Researcher: The target is ribosomal protein HS6-type (S12/L30/L7a) from Oscillospiraceae.

Target sequence: MSSNGKSGILSMSRKAGKIVMGMDMVKDACSLGNAKAVFTAADISEKSLKEVRYTCARYEVKLYALGMTMDEVALGLGKRVGVVAMTDAGFAKSCAKGLEEIVIDRNEFGI

Starting nanobody: EVQLVESGGGVVQPGGSLRLSCVASRINYRLKTVAWYRQTPGNQRDWLATILSSGKAVYADSVKGRFTVSRDNAKNTVYLQMNSLRPEDTALYYCRDYNTGYWGQGTLVTVSS

Co-folded model of the target and the binder:
């Protein structure tokens, strides 16, 4: 499992309709209170990392590092994205298990 | 507040090597997931490599095979070993812990004859 990362849970969550993919959908899910946790790819761009950190800080959603590249994420999801959000608490907890939380200081953003 | 501090940059001939170091500005801050970036004037910072707390490393295709990221958790330090350097590797190099929101000043690498 550790060598494969989270590909299995990502695939299962997509099949179940419990994941949103890409920055715009993740921001929407966070603002609406539907995002239970957010996850980043290891090769996320600087701009996207700043944007998702702000979003998670503003809407108080936990953010985790997947330890997978966007290409590895695509193997599980069929789409190459730098961020995803689980919209189900059970899938969010399962996916977050064993991952490094990206802890955000809200003062960084003035909020 | 915690910033990461880059060092080890300098001037090197093509084909040469340099080893960059990344440490935290506060002694009690434990580095977690750390990524290396580089920037040329007028461009965005390009991602190069990421190393997780576990030691798992991933690389951009442009540096795969030439650059190696590593960590020494006892010294709370992350390294970027750069081999077979080319003129296009000339840039300001930054490290970033994903838990910090601030960029350091970077360390300049110049590859020229």
């Amino acid at each position: 499992m550790s060598s494969n990362g989270k590909s299995g849970i990502l695939s299962m969550s997509r099949k179940a309709g419990k994941i949103v993919m890409g920055m715009d959908m993740v921001k929407d899910a966070c603002s609406l209170g539907n995002a239970k946790a957010v996850f980043t790819a290891a090769d996320i761009s600087e701009k996207s990392l700043k944007e998702v950190r702000y979003t998670c800080a503003r809407y108080e959603v936990k953010l985790y590092a997947l330890g997978m590249t966007m290409d590895e994420v695509a193997l599980g999801l069929g789409k190459r994205v730098g961020v995803v959000a689980m919209t189900d608490a059970g899938f969010a907890k399962s996916c977050a298990k064993g991952l490094e939380e990206i802890v955000i200081d809200r003062n960084e953003f003035g909020i | 507040e915690v910033q990461l501090v880059e060092s080890g940059g300098g001037v090197v001939q093509p084909g040469g090597s340099l080893r960059l170091s990344c440490v935290a500005s506060r002694i009690n801050y434990r580095l977690k997931t750390v990524a290396w970036y580089r920037q040329t004037p007028g461009n965005q910072r390009d991602w190069l490599a990421t190393i997780l707390s576990s030691g798992k490393a991933v690389y951009a295709d442009s540096v795969k095979g030439r650059f190696t990221v590593s960590r020494d958790n006892a010294k709370n330090t992350v390294y970027l070993q750069m081999n077979s350097l080319r003129p296009e590797d000339t840039a300001l190099y930054y490290c970033r812990d994903y838990n910090t929101g601030y960029w350091g000043q970077g360390t300049l690498v110049t590859v020229s004859s």

Modeller: All the structures and binding outcomes here are computed predictions, not experimental measurements.

Researcher: Numbering sequentially along each chain, the first trial is Y102I in the nanobody's CDR3, where the tyrosine only grazes the target's E108. What happens?

Modeller: It ranks worse, and no reliable binding arrangement emerges. Such a light contact doesn't explain the loss; the tyrosine may help support the loop.

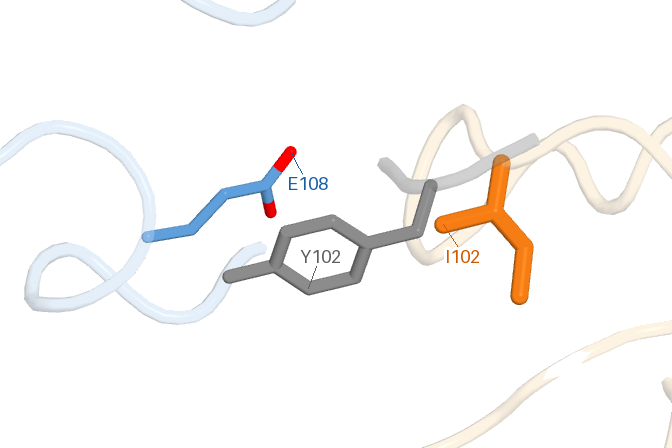
Y102I near the target's E108, with the old side chain gray, the new one orange and target residues blue. Only one of the repeated predictions is pictured each time, with dashes for its possible hydrogen bonds; the text follows the consensus of the predictions, so the two can differ.

Researcher: What about N99I? This CDR3 asparagine rests against the target's I102 and hydrogen-bonds to the backbone of its V103.

Modeller: The mutation is expected to reduce affinity, and the model cannot place the nanobody with confidence. Isoleucine's side chain cannot hydrogen-bond, so losing the link to V103 is a plausible cause.

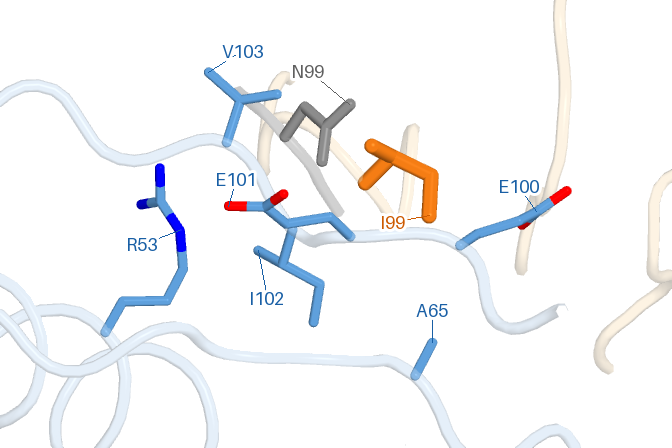
N99I with the target's E100, I102 and V103.

Researcher: In CDR1, T33 hydrogen-bonds to the target's E100 through both backbone and side chain. How does T33M fare?

Modeller: It is expected to be a weaker binder, with no dependable pose. Methionine is longer and lacks the hydroxyl that probably secures the glutamate.

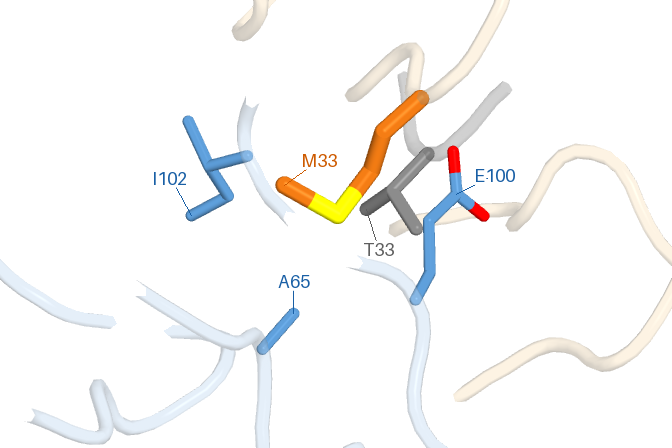
T33M beside the target's A65, E100 and I102.

Researcher: N99R replaces the asparagine that contacts the target's I102 and V103 with a long, charged side chain. What is the prediction?

Modeller: It ranks worse, and the complex is left uncertain. Arginine can donate hydrogen bonds, but it probably reaches too far to reproduce asparagine's bond to the backbone.

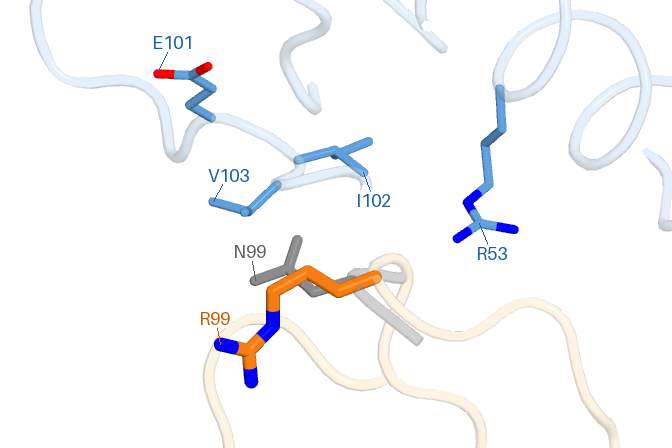
N99R with the target's R53, I102 and V103.

Researcher: And T100Y, at a CDR3 threonine that just brushes the target's R53?

Modeller: It ranks about the same, so the parent sequence stays. The tyrosine skims the target's R53 and E108. Elsewhere, the nanobody's Y102 settles against E108, while its W103 loses a hydrogen bond to the target's E46. These changes may offset one another.

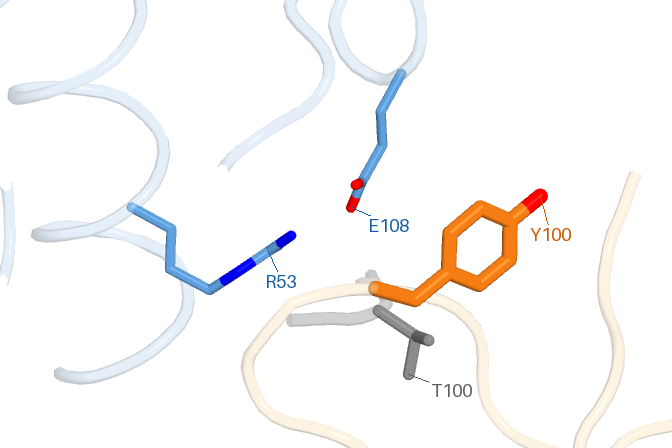
T100Y near the target's R53 and E108.

Researcher: Y98 in CDR3 lies against the target's L49 and I102. Its hydroxyl hydrogen-bonds to the backbone of the target's A42, and its own backbone to R53. What does Y98I do?

Modeller: It ranks far worse, and no credible docking is found. A short, branched side chain probably cannot fill the space that the ring occupies.

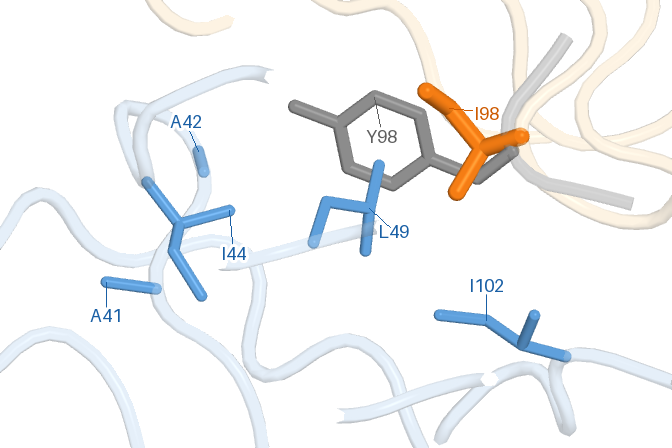
Y98I among the target's A42, I44, L49 and I102.

Researcher: How about N99V, putting a small branched residue in place of the asparagine beside the target's I102 and V103?

Modeller: That is expected to be a much weaker binder, with its placement unresolved. Valine is close to asparagine in size, which suggests that compactness is not enough without the polar amide.

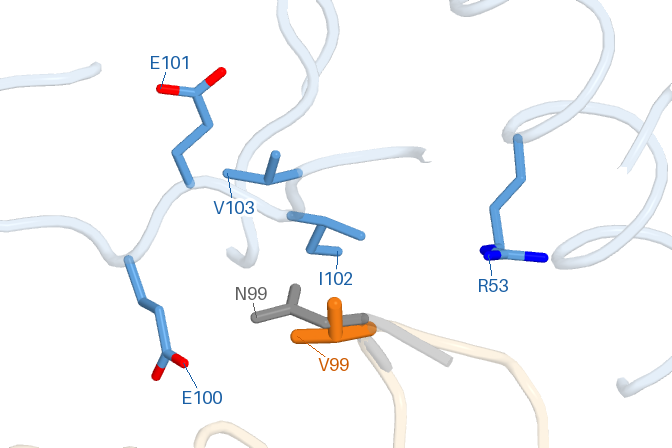
N99V with the target's E100, I102 and V103.

Researcher: Y98F keeps the ring against the target's L49 and I102 but removes the hydroxyl bonded to A42. How does it compare?

Modeller: Y98F is expected to enhance affinity and joins the parent sequence. Phenylalanine keeps the contacts with L49 and I102 and the backbone bond to R53, and adds the target's I44. The A42 bond goes, as does the one from the nanobody's W103 to the target's E46. This hydrophobic patch apparently suits a purely nonpolar ring.

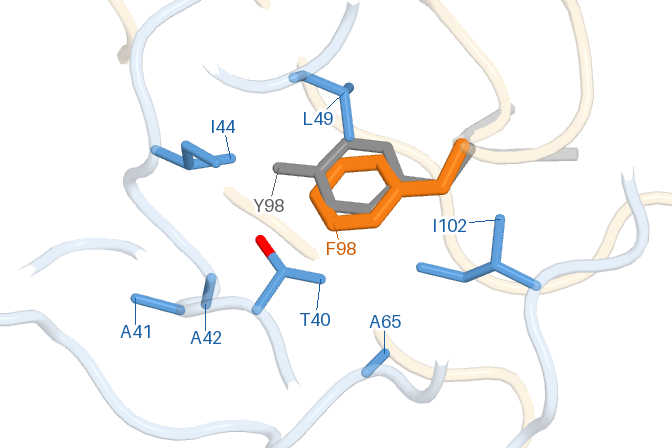
Y98F among the target's A42, I44, L49 and I102.

Researcher: In this parent sequence, N99 contacts the target's I102 and V103, and its backbone also hydrogen-bonds to R53. What about N99W?

Modeller: It ranks worse. Tryptophan keeps the R53 bond and leans on I102 and V103, but the hydrogen bond to the V103 backbone disappears. As with the other replacements here, the likely problem is losing asparagine's precise polar fit.

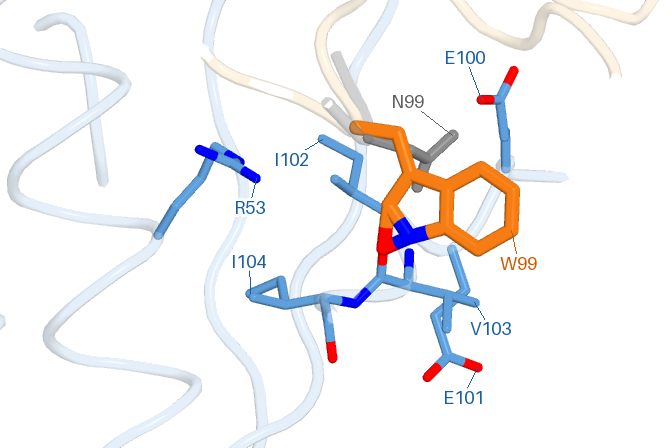
N99W with the target's R53, I102 and V103.

Researcher: T33H offers a polar ring in place of the threonine hydrogen-bonded to the target's E100. What follows?

Modeller: It is expected to reduce affinity. Histidine touches the target's A65 and E100 without hydrogen-bonding to either. The nanobody's K32 gains a salt bridge to E100, but its N99 loses the bond to V103. The new charge pair seems not to compensate for the missing hydrogen bonds.

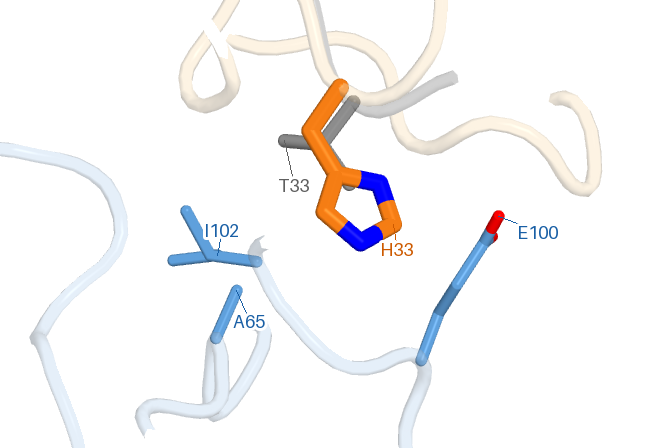
T33H beside the target's A65, E100 and I102.

Researcher: And T33Y, which exchanges that same E100-binding threonine for a larger residue with a hydroxyl?

Modeller: The result is expected to be a weaker binder. Tyrosine rests on the target's A65 and gives up the E100 bonds, while the nanobody's V58 loses contact with the target's T69. Taken with methionine and histidine, this suggests the site needs a hydroxyl close to the backbone.

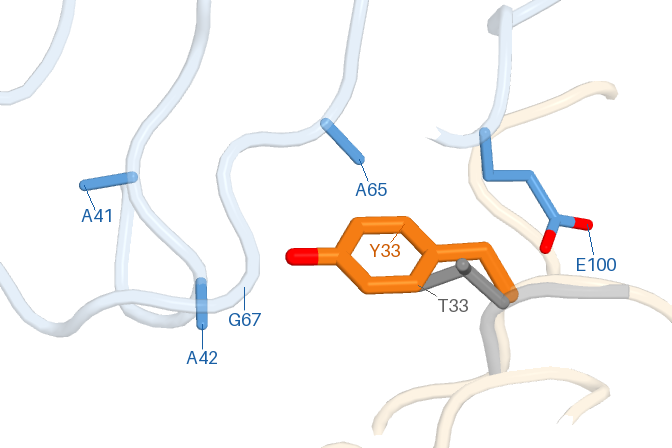
T33Y with the target's A65, G67 and E100.

Researcher: R96 in CDR3 sits near the target's R53, positive beside positive. What does reversing the charge with R96E do?

Modeller: It ranks worse. The glutamate forms no salt bridge with R53 and instead lies against the target's E46, probably trading one repulsion for another. The backbone of the nanobody's T100 gains a hydrogen bond to R53, but its V58 comes away from the target's T69.

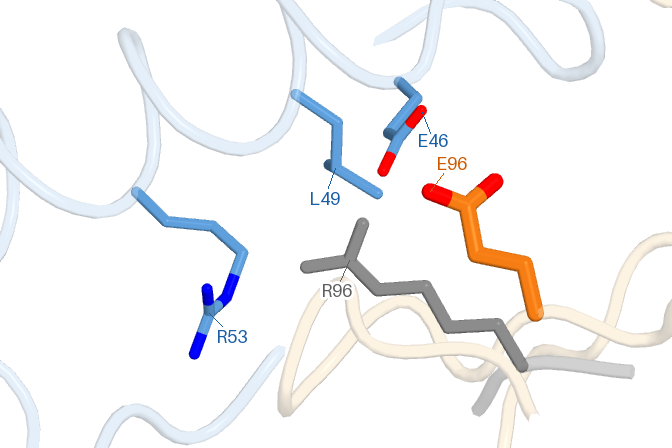
R96E near the target's E46, L49 and R53.

Researcher: F98 contacts the target's I44, L49 and I102, with a backbone bond to R53. How does F98L do?

Modeller: It is expected to reduce affinity sharply, and the model settles on no trustworthy complex. Leucine and isoleucine both fall far behind the aromatic residues, so this site seems to need the reach and flat shape of a ring as well as hydrophobicity.

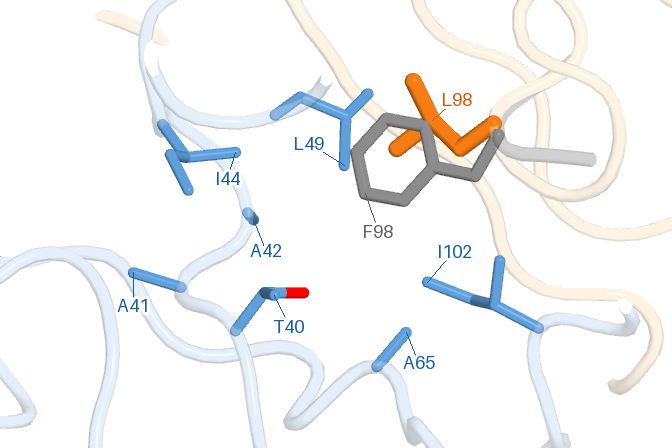
F98L among the target's I44, L49 and I102.

Researcher: R96K keeps a positive charge where the arginine neighbours the target's R53. What is the outcome?

Modeller: It is expected to be a stronger binder, so the parent sequence now carries Y98F/R96K. Lysine remains near R53, so the like-charge pairing persists, but the nanobody's N99 gains a hydrogen bond to the target's E100. The slimmer side chain may let the loop settle while avoiding an acid beside E46.

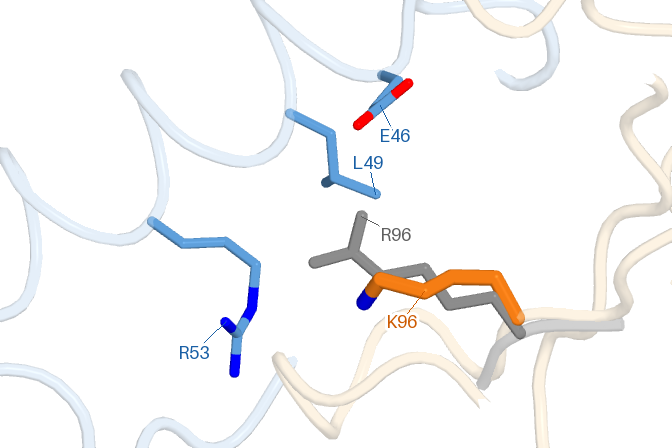
R96K near the target's E46, L49 and R53.

Researcher: G101 in CDR3 hydrogen-bonds through its backbone to the target's E108. What about G101F?

Modeller: It ranks worse, and the glycine stays. Phenylalanine lies against the target's E108 and F109, but the backbone bond is gone. Glycine may allow a loop shape that a bulky residue disfavors.

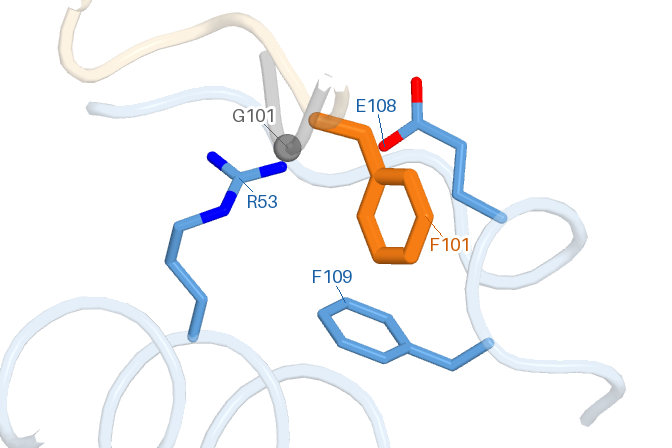
G101F with the target's R53, E108 and F109.

Researcher: In CDR2, V58 rests against the target's T69. How does V58F fare?

Modeller: It is expected to enhance affinity and is kept. The ring retains T69 and extends to the target's A42 and G67, while the nanobody's K96 comes into contact with the target's L49. Those small loop residues probably leave a surface that phenylalanine covers more fully than valine.

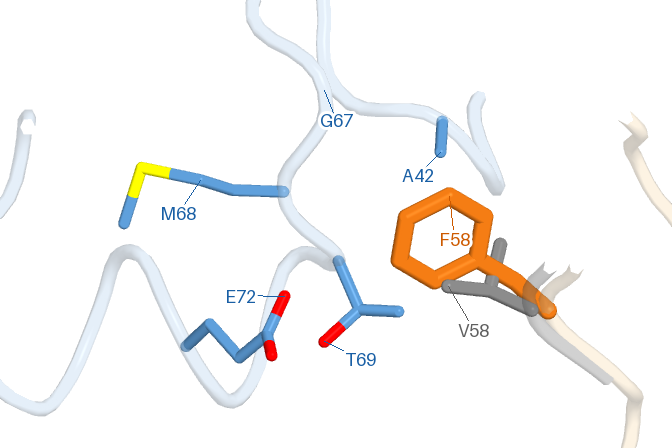
V58F with the target's A42, G67 and T69.

Researcher: Which design comes out best overall?

Modeller: V58F/R96K/Y98F, which ranks far better than the starting nanobody and has a confidently predicted interface.

Final sequence: EVQLVESGGGVVQPGGSLRLSCVASRINYRLKTVAWYRQTPGNQRDWLATILSSGKAFYADSVKGRFTVSRDNAKNTVYLQMNSLRPEDTALYYCKDFNTGYWGQGTLVTVSS

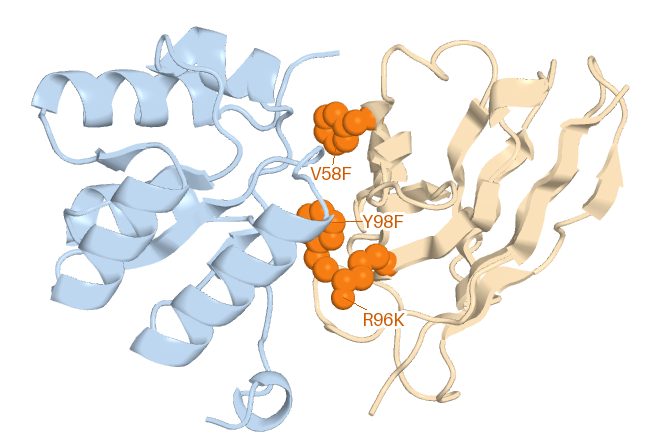
The final complex, with the target pale blue, the nanobody pale orange and the side chains that differ from the start as orange spheres.

Researcher: So what does this target want from a binder?

Modeller: The predictions favor aromatic packing supported by short polar side chains. Phenylalanine at nanobody position 98 fits the target's I44, L49 and I102, and another at 58 covers its A42, G67 and T69.

The nanobody's T33 hydrogen-bonds to the target's E100, and its N99 bonds to E100, R53 and the V103 backbone. Lysine is the preferred residue among those tried at 96, and glycine at 101 preserves a backbone bond to the target's E108.

Framework residues also take part, though their importance is untested: the nanobody's R45 forms a salt bridge with the target's E46, Y37 bonds to the I44 backbone, and W47 lies against D43.

In the nanobody, the predictions argue against aliphatic residues at 98, larger side chains at 33, hydrophobic or long ones at 99, glutamate at 96, phenylalanine at 101 and isoleucine at 102. Added bulk is disfavored wherever it costs the hydrogen bonds made by T33, N99 or G101.